The target is an HTH crp-type domain-containing protein from Betaproteobacteria.

Target sequence: MTDKLRTALVAMEEMALLPAPQRVARRLALMAEGYGQWTDAGRSRRVIALSQEELSLMLALSRQTINQILKDLQARGLLQVHRGEIEVCDLPALRAAGG

Starting binder: GDLRELRRQFKRYNALAKKGGEEVLRDLREAGDDPDALAAIRRKALRYARRLIRIQDRIDVLTARVRAARARGEDPDN

Folding the sequences together gives this model.
């Protein structure tokens, strides 16, 4: 309940104030923070199981726009795109890219 | 099918989040420090958030169904 309320209020803020590249980086950084706290051996700490289609729907951006933004973030070394997954390579830098 | 409905629910969520966010931001700019105006804005923001939560609950169910169909090698729209 509380997490869903916070998520809804944050979504309203993002949609009103942030451009698309920042919304993508911010959402991925938030998701990666939830995954990276408990495992180190045998499972990637910062791999998000999320397809580009799902990200496109979640942020109301075309797949082309998502792909372009993800390619830019990958070229900057912040993440790596895999089939059905996104691996966060530099969480602090990704968080900074989300403002 | 389920994927088409999932797309529809995400569109609803995003449109409502945009509308609510823009209204709240506009109201905040107009309210200044007026405590009655700020309280009304907080209530409005919570009403939007409750509606968004209801849509998110449907999205969660549909997402799980689409992922399950794909894991079985099935078309989530059929």
């Amino acid at each position: 309940m509380t997490d869903k309320l916070r998520t809804a209020l944050v979504a309203m803020e993002e949609m009103a104030l942030l451009p698309a590249p920042q919304r993508v980086a911010r959402r991925l950084a938030l998701m990666a923070e939830g995954y990276g706290q408990w495992t180190d051996a045998g499972r990637s700490r910062r791999v998000i199981a999320l397809s580009q289609e799902e990200l496109s729907l979640m942020l109301a951006l075309s797949r082309q726009t998502i792909n372009q933004i993800l390619k830019d973030l990958q070229a900057r070394g912040l993440l790596q795109v895999h089939r059905g997954e996104i691996e966060v390579c530099d969480l602090p830098a990704l968080r900074a890219a989300g403002g | 099918g389920d994927l088409r409905e999932l797309r529809r629910q995400f569109k609803r969520y995003n449109a409502l989040a945009k509308k609510g966010g823009e209204e709240v931001l506009r109201d905040l700019r107009e309210a200044g420090d007026d405590p009655d105006a700020l309280a009304a804005i907080r209530r409005k923001a919570l009403r939007y958030a409750r509606r968004l939560i209801r849509i998110q609950d449907r999205i969660d169910v549909l997402t799980a169904r689409v992922r399950a169909a794909r894991a079985r090698g099935e078309d989530p729209d059929n």

All structures and outcomes here are computed predictions of the interface, and none has been confirmed by experiment.

## Step 1

Binder F10 rests against target L57 and M58, binder L25 meets target L17, and binder R70 forms a salt bridge with target E53. What do the replacements F10E, L25V and R70K do together?

The variant is predicted to bind far worse and has no reliable placement on the target. Putting a charge against two hydrophobic side chains is a likely cause, though the other replacements may contribute.

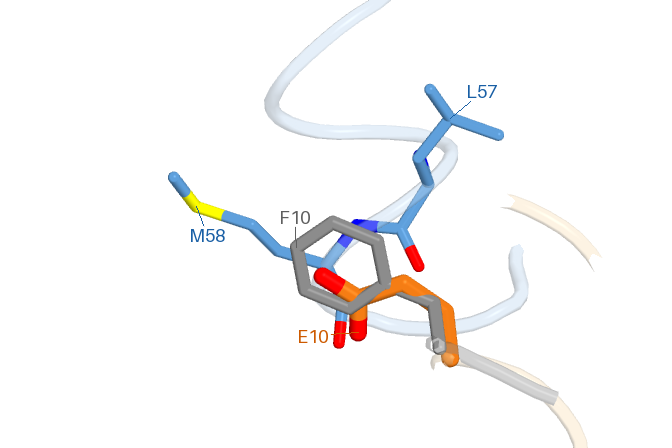
Binder F10E, with the old side chain in gray, the new one in orange, and target L57 and M58 in blue. In every panel, a dashed line is a polar contact in that particular model; the discussion ignores those that don't recur across predictions.

## Step 2

What happens with F10L, G20L and Y48N, given that binder F10 covers target L57 and M58, while binder G20 grazes target M12 and binder Y48 leans on it?

The modelled interface deteriorates sharply, leaving no dependable bound arrangement. Losing two aromatic rings may remove too much packing surface, and leucine may crowd the space beside target M12.

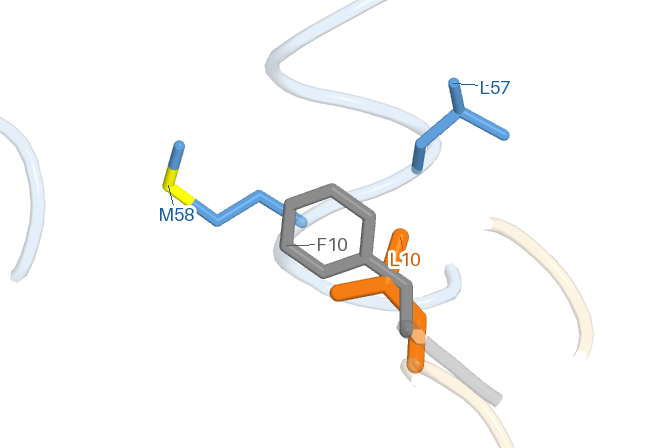
Binder F10L beside target L57 and M58.

## Step 3

Binder R50, in the second helix, makes no lasting contact with the target. How does the charge reversal R50E fare?

It is predicted to be tolerated, with essentially no change, and is not carried forward. Glutamate also finds no steady partner, which probably explains why the charge matters so little.

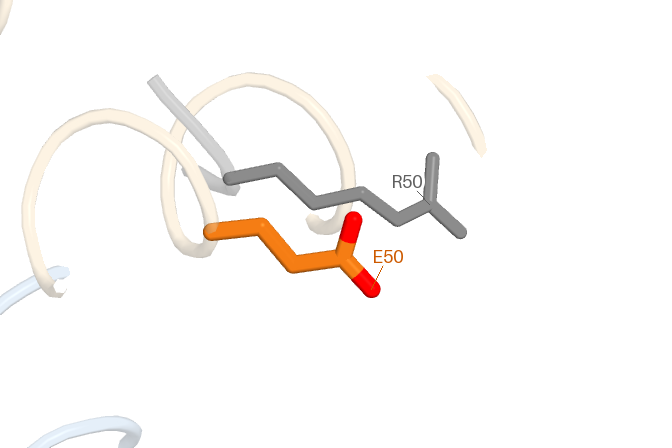
Binder R50E, with no target residue near enough to be drawn.

## Step 4

Binder Y13 lies against target A11, binder G20 brushes target M12, and binder D57 pairs with the charge of target K4. What follows from Y13S, G20S and D57S?

The variant underperforms the running best in silico. Binder S20 still brushes target M12, but the other two serines hold no steady contact. Binder N14 gains target M15, while binder A17 loses target A11 and M12, and binder D60 loses its own salt bridge to target K4. Serine seems too small to replace the ring or the acid.

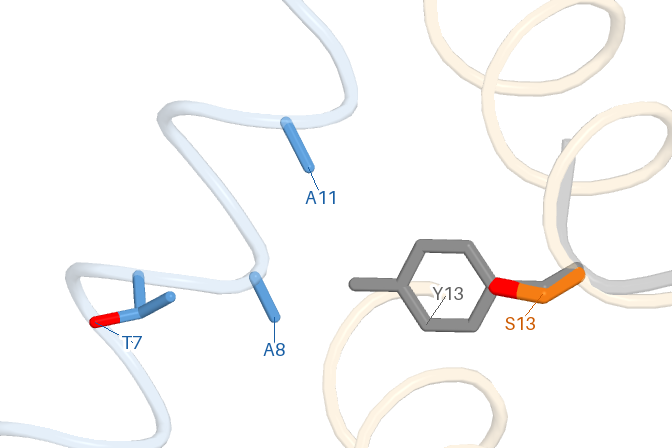
Binder Y13S near target T7, A8 and A11.

## Step 5

Binder N14 hydrogen-bonds to the backbone of target L57 and touches target A60. Binder I53 sits against target K4 and L5, and binder D57 forms a salt bridge with that lysine. What is the effect of N14Y, I53R and D57Q?

This design is expected to be a much weaker binder, and it cannot be placed with confidence. No single replacement can be blamed, but adding a positive charge and removing a negative one beside target K4 is plausibly unfavorable.

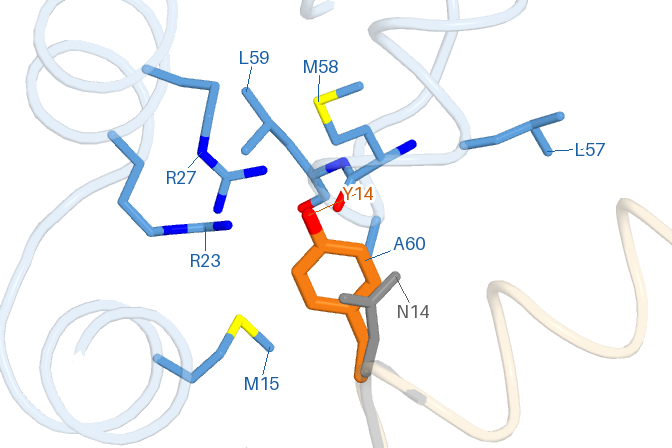
Binder N14Y laid onto the earlier design's pose, near target M15, R27, L57 and A60.

## Step 6

Binder G21 lightly touches target M12 and A16, while binder L46 and A49 rest on target L5 and L9, respectively. How do G21I, L46W and A49V affect the design?

They are predicted to be severely damaging, and no convincing complex emerges. All three add bulk where the helices approach each other, so they may hold the two proteins apart.

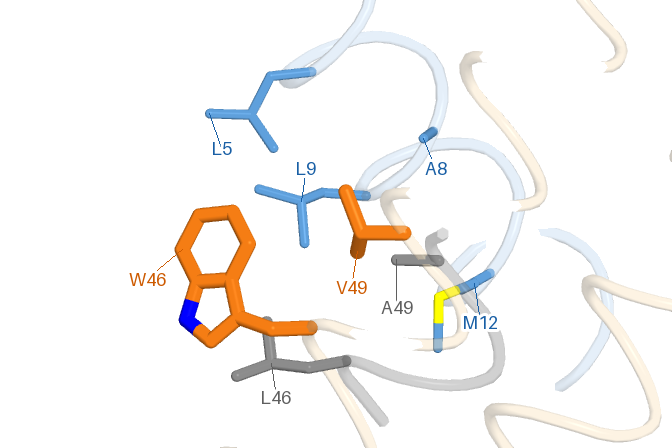
Binder A49V and L46W opposite target L5, A8, L9 and M12.

## Step 7

Binder L46 contacts target L5, binder A49 contacts target L9, and binder I53 spans target K4 and L5. What comes of L46H, A49G and I53L?

The modelled interface deteriorates. Binder H46 and G49 only skim the target, and binder L53 keeps target K4 but loses target L5. Thinner hydrophobic packing along the target's first helix is the likely reason.

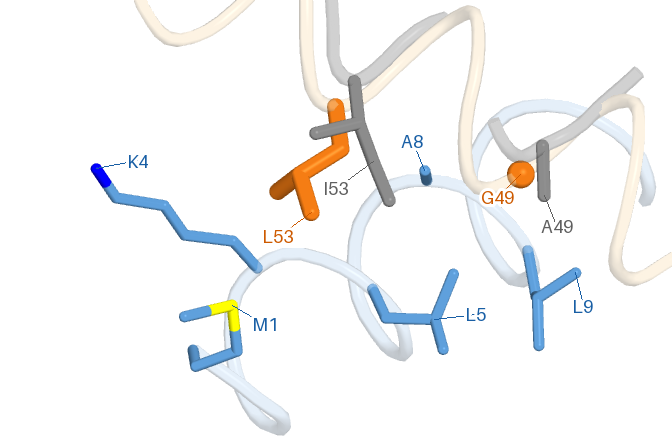
Binder I53L and A49G beside target K4, L5, A8 and L9.

## Step 8

The ring of binder F10 lies on target L57 and M58. What does F10R do on its own?

The variant is predicted to bind far worse, with no trustworthy bound position. Here the effect belongs to position 10 alone. A flexible, charged arginine is presumably a poor substitute for a rigid, nonpolar ring on this greasy patch.

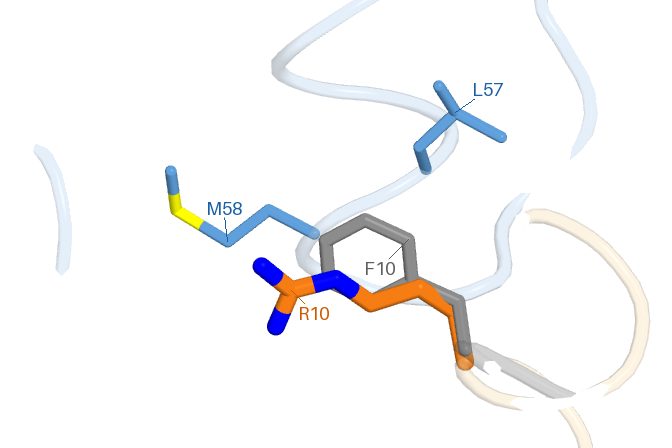
Binder F10R next to target L57 and M58.

## Step 9

Binder N14 touches target A60 and hydrogen-bonds to the backbone of target L57, whereas binder R42 and Q56 have no consistent target partners. How does a design with N14E, R42V and Q56M compare?

It underperforms heavily in silico and cannot be positioned reliably, so the starting design remains the running best. One possible reason is that charged glutamate cannot donate a hydrogen bond to a backbone carbonyl as asparagine can.

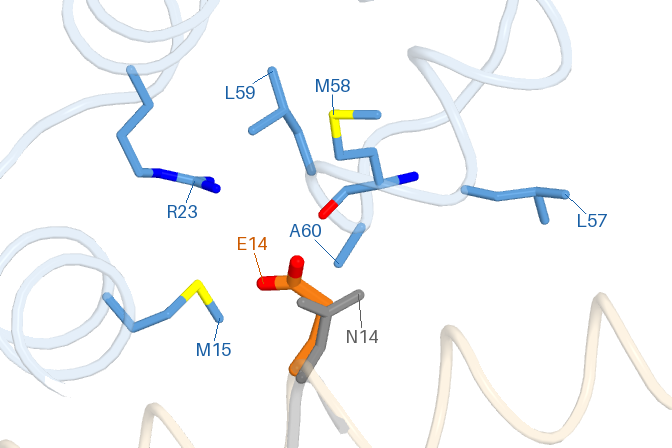
Binder N14E laid onto the earlier design's pose, near target L57, M58, L59 and A60.

## Step 10

Binder I53 nestles against target K4 and L5. What happens when I53V shortens it by one carbon?

The variant is predicted to bind better and becomes the running best. Valine keeps both contacts, binder Q56 now reaches target K4, and binder L46 lets go of target L5. The smaller branched side chain may let the helices settle differently, though this exchange of contacts does not clearly explain the gain.

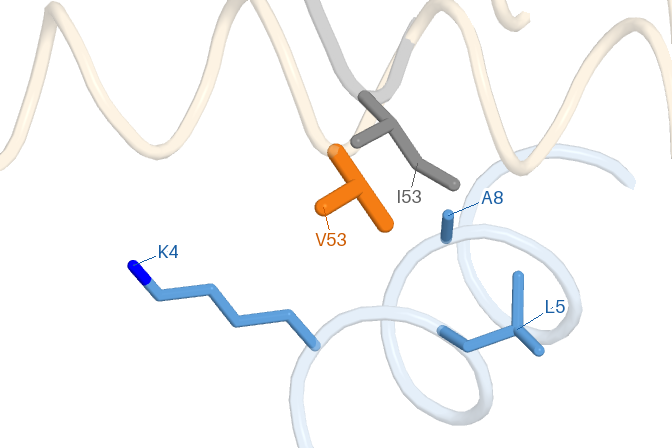
Binder I53V against target K4, L5 and A8.

## Step 11

Binder D36 has no stable contact with the target. With V53 now in place, what does D36E do?

Predicted binding is about the same, and the running best keeps D36. The longer acid does not engage the target either, as might be expected of a conservative replacement outside the interface.

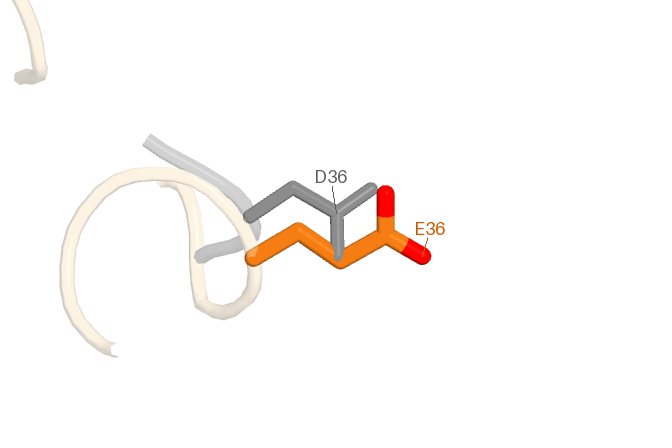
Binder D36E, with no target residue within drawing range.

## Step 12

Binder L3 grazes target E53, binder F10 covers target L57 and M58, and binder G20 just reaches target M12. What results from L3R, F10I and G20A?

The design is expected to be a far weaker binder. Binder R3 gains a salt bridge to target E53, binder I10 keeps both partners, and binder A20 settles on target M12. However, binder R70 loses target E53 and binder A17 loses target M12. The new contacts may merely displace old ones, and isoleucine may fill the patch less well than a ring.

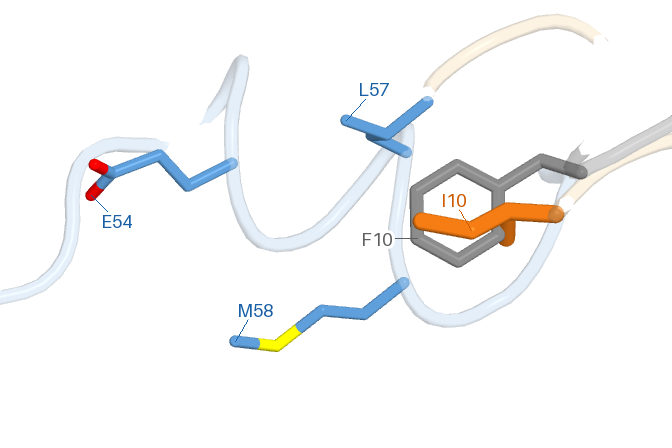
Binder F10I beside target E54, L57 and M58.

## Step 13

Binder F10 sits on target L57 and M58, binder A45 skims target L9 and M12, and binder V61 has no regular target contact. How do F10V, A45L and V61A fare?

The combination is predicted to be highly damaging, and the binder's placement becomes uncertain. Valine may be too small for position 10, or leucine too large for position 45.

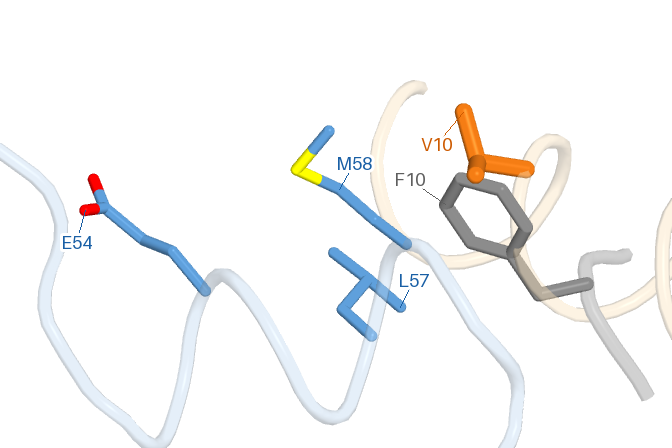
Binder F10V near target E54, L57 and M58.

## Step 14

In the running best, binder N14 hydrogen-bonds to the backbone of target L57 and M58 and touches target A60. Binder R50 brushes target L5, and binder V53 meets target K4 and L5. What do N14Y, R50L and the reversion V53I bring?

The modelled interface improves greatly, making this the running best. Binder Y14 lies against target M15 and L59 and hydrogen-bonds to target R27 and the backbone of target M58. Binder L50 has no steady contact, and binder I53 keeps valine's partners. Binder L6, A17 and E22 gain target L57, M15 and A16, respectively, while binder R67 loses target A49 and E54.

Tyrosine's combination of packing and hydrogen bonding is a plausible explanation, although no variant isolates it. Its presence here also suggests that the loss in step 5 depended on I53R, D57Q or both.

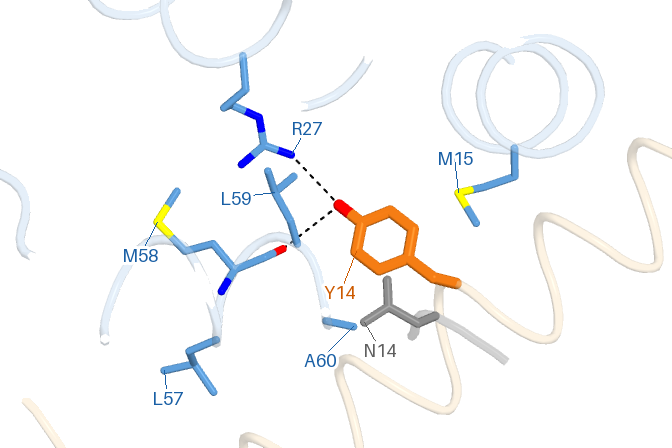
Binder N14Y among target M15, R27, M58 and L59.

## Step 15

Binder L6 now rests on target L57, binder K11 grazes target A60, and binder L25 meets target L17. What is the effect of L6F, K11M and L25A?

The variant underperforms by a wide margin in silico, and the binder shifts. Its F6 lands on target G34 and Y35, its M11 meets target E54 and M58, and its A25 only brushes target A16. Binder R7 and F10 find new partners but leave target L57, and binder Y14 loses its backbone hydrogen bond. The new contacts apparently do not repay those given up.

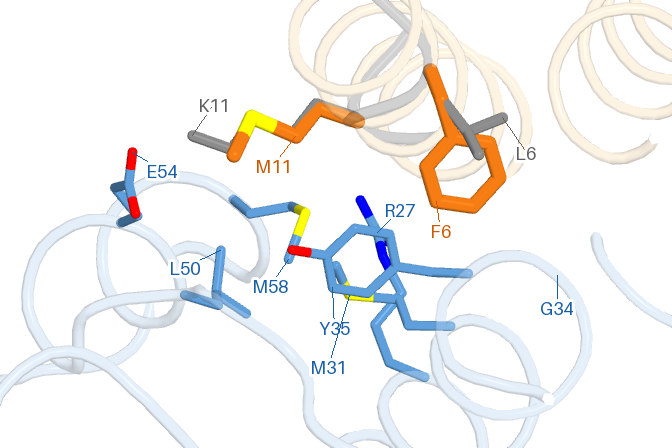
Binder K11M and L6F near target G34, Y35, E54 and M58, with the old binder laid onto the new pose.

## Step 16

Binder L6 and L25 contact target L57 and L17, respectively, and binder K11 just reaches target A60. What about L6M, K11Y and L25W?

This design is predicted to bind much worse. Binder W25 spreads over target E13, A16 and L17, but binder M6 and Y11 hold no lasting contact. Binder A17 loses target M15, and binder E22 loses target A16. The bulky tryptophan may prop its neighbors away from the surface.

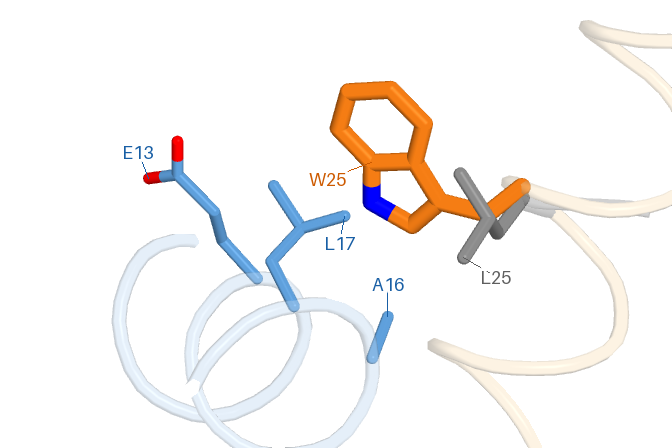
Binder L25W by target E13, A16 and L17, with the old binder laid onto the new pose.

## Step 17

Binder D57 forms a salt bridge with target K4. What does D57V alone do?

The variant is expected to be a weaker binder. Valine still touches the lysine, and binder I53 picks up target M1, but the charge pair is gone. Nonpolar contact seems unable to make up for it.

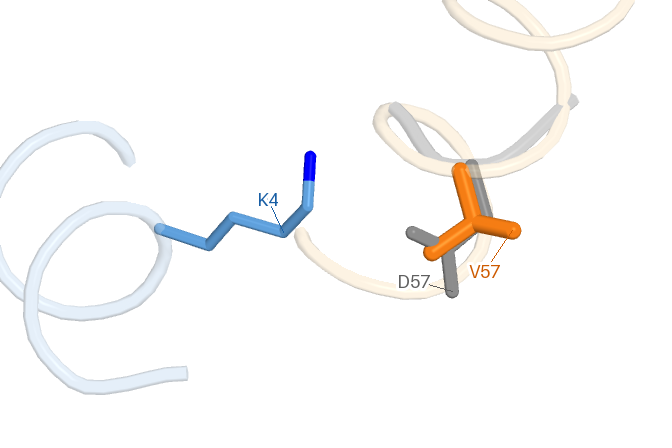
Binder D57V beside target K4.

## Step 18

Binder R7 forms a salt bridge with target E53 and lies along target L57. Binder A49 meets target L9, and binder L52 meets target A8 and M12. How do R7K, A49S and L52I fare?

The modelled interface deteriorates badly, and the running best stands. The binder shifts: its K7 has no steady partner, and its S49 and I52 only graze target M12. Binder L25 loses target L17, and binder D60 loses target K4. Although each replacement is conservative, these sites probably depend on exact reach and shape.

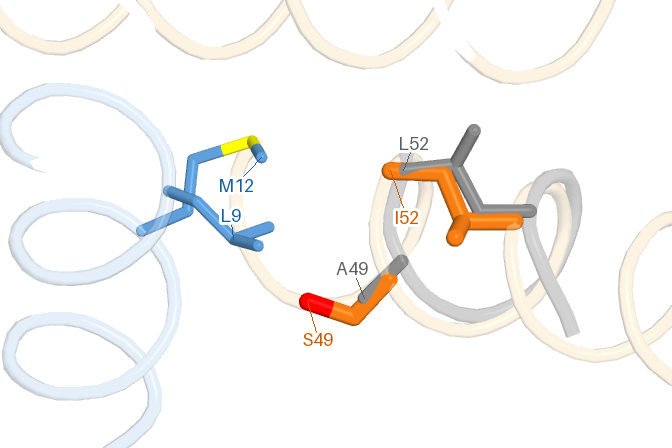
Binder A49S and L52I near target L9 and M12, with the old binder laid onto the new pose.

## What the predictions favor

The overall best design comes from step 14. It differs from the start by N14Y and R50L and is predicted to bind far better, with a confidently modelled interface.

Final binder: GDLRELRRQFKRYYALAKKGGEEVLRDLREAGDDPDALAAIRRKALRYALRLIRIQDRIDVLTARVRAARARGEDPDN

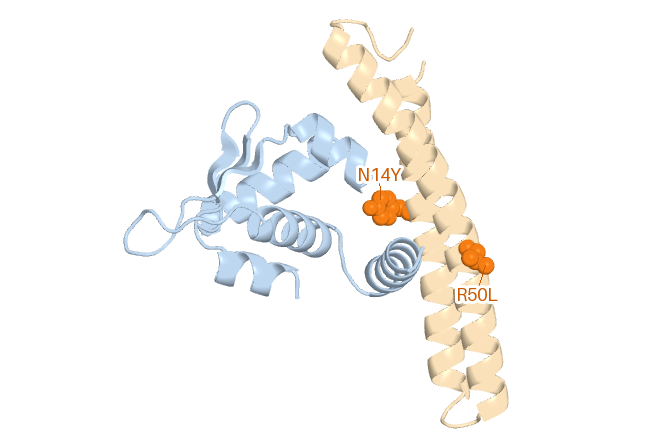
The final complex, with the target in pale blue, the binder in pale orange, and side chains that differ from the start as orange spheres.

On the binder's first helix, the predictions favor phenylalanine at position 10 over target L57 and M58, and apparently tyrosine at 14, which both packs and hydrogen-bonds. Arginine at 7 pairs with target E53, while binder L6, Y13, A17 and L25 extend the nonpolar surface.

On the second helix, they favor an acid at 57, joined by binder D60, to meet target K4. Binder Y48, a small A49, L52, and isoleucine or valine at 53 fit along the target's first helix.

The clearest things to avoid are arginine at binder position 10 and trading the acid at 57 for a nonpolar residue. Combined replacements also argue, less directly, against smaller side chains at 10, added bulk where the helices lie close, and new contacts that displace established ones.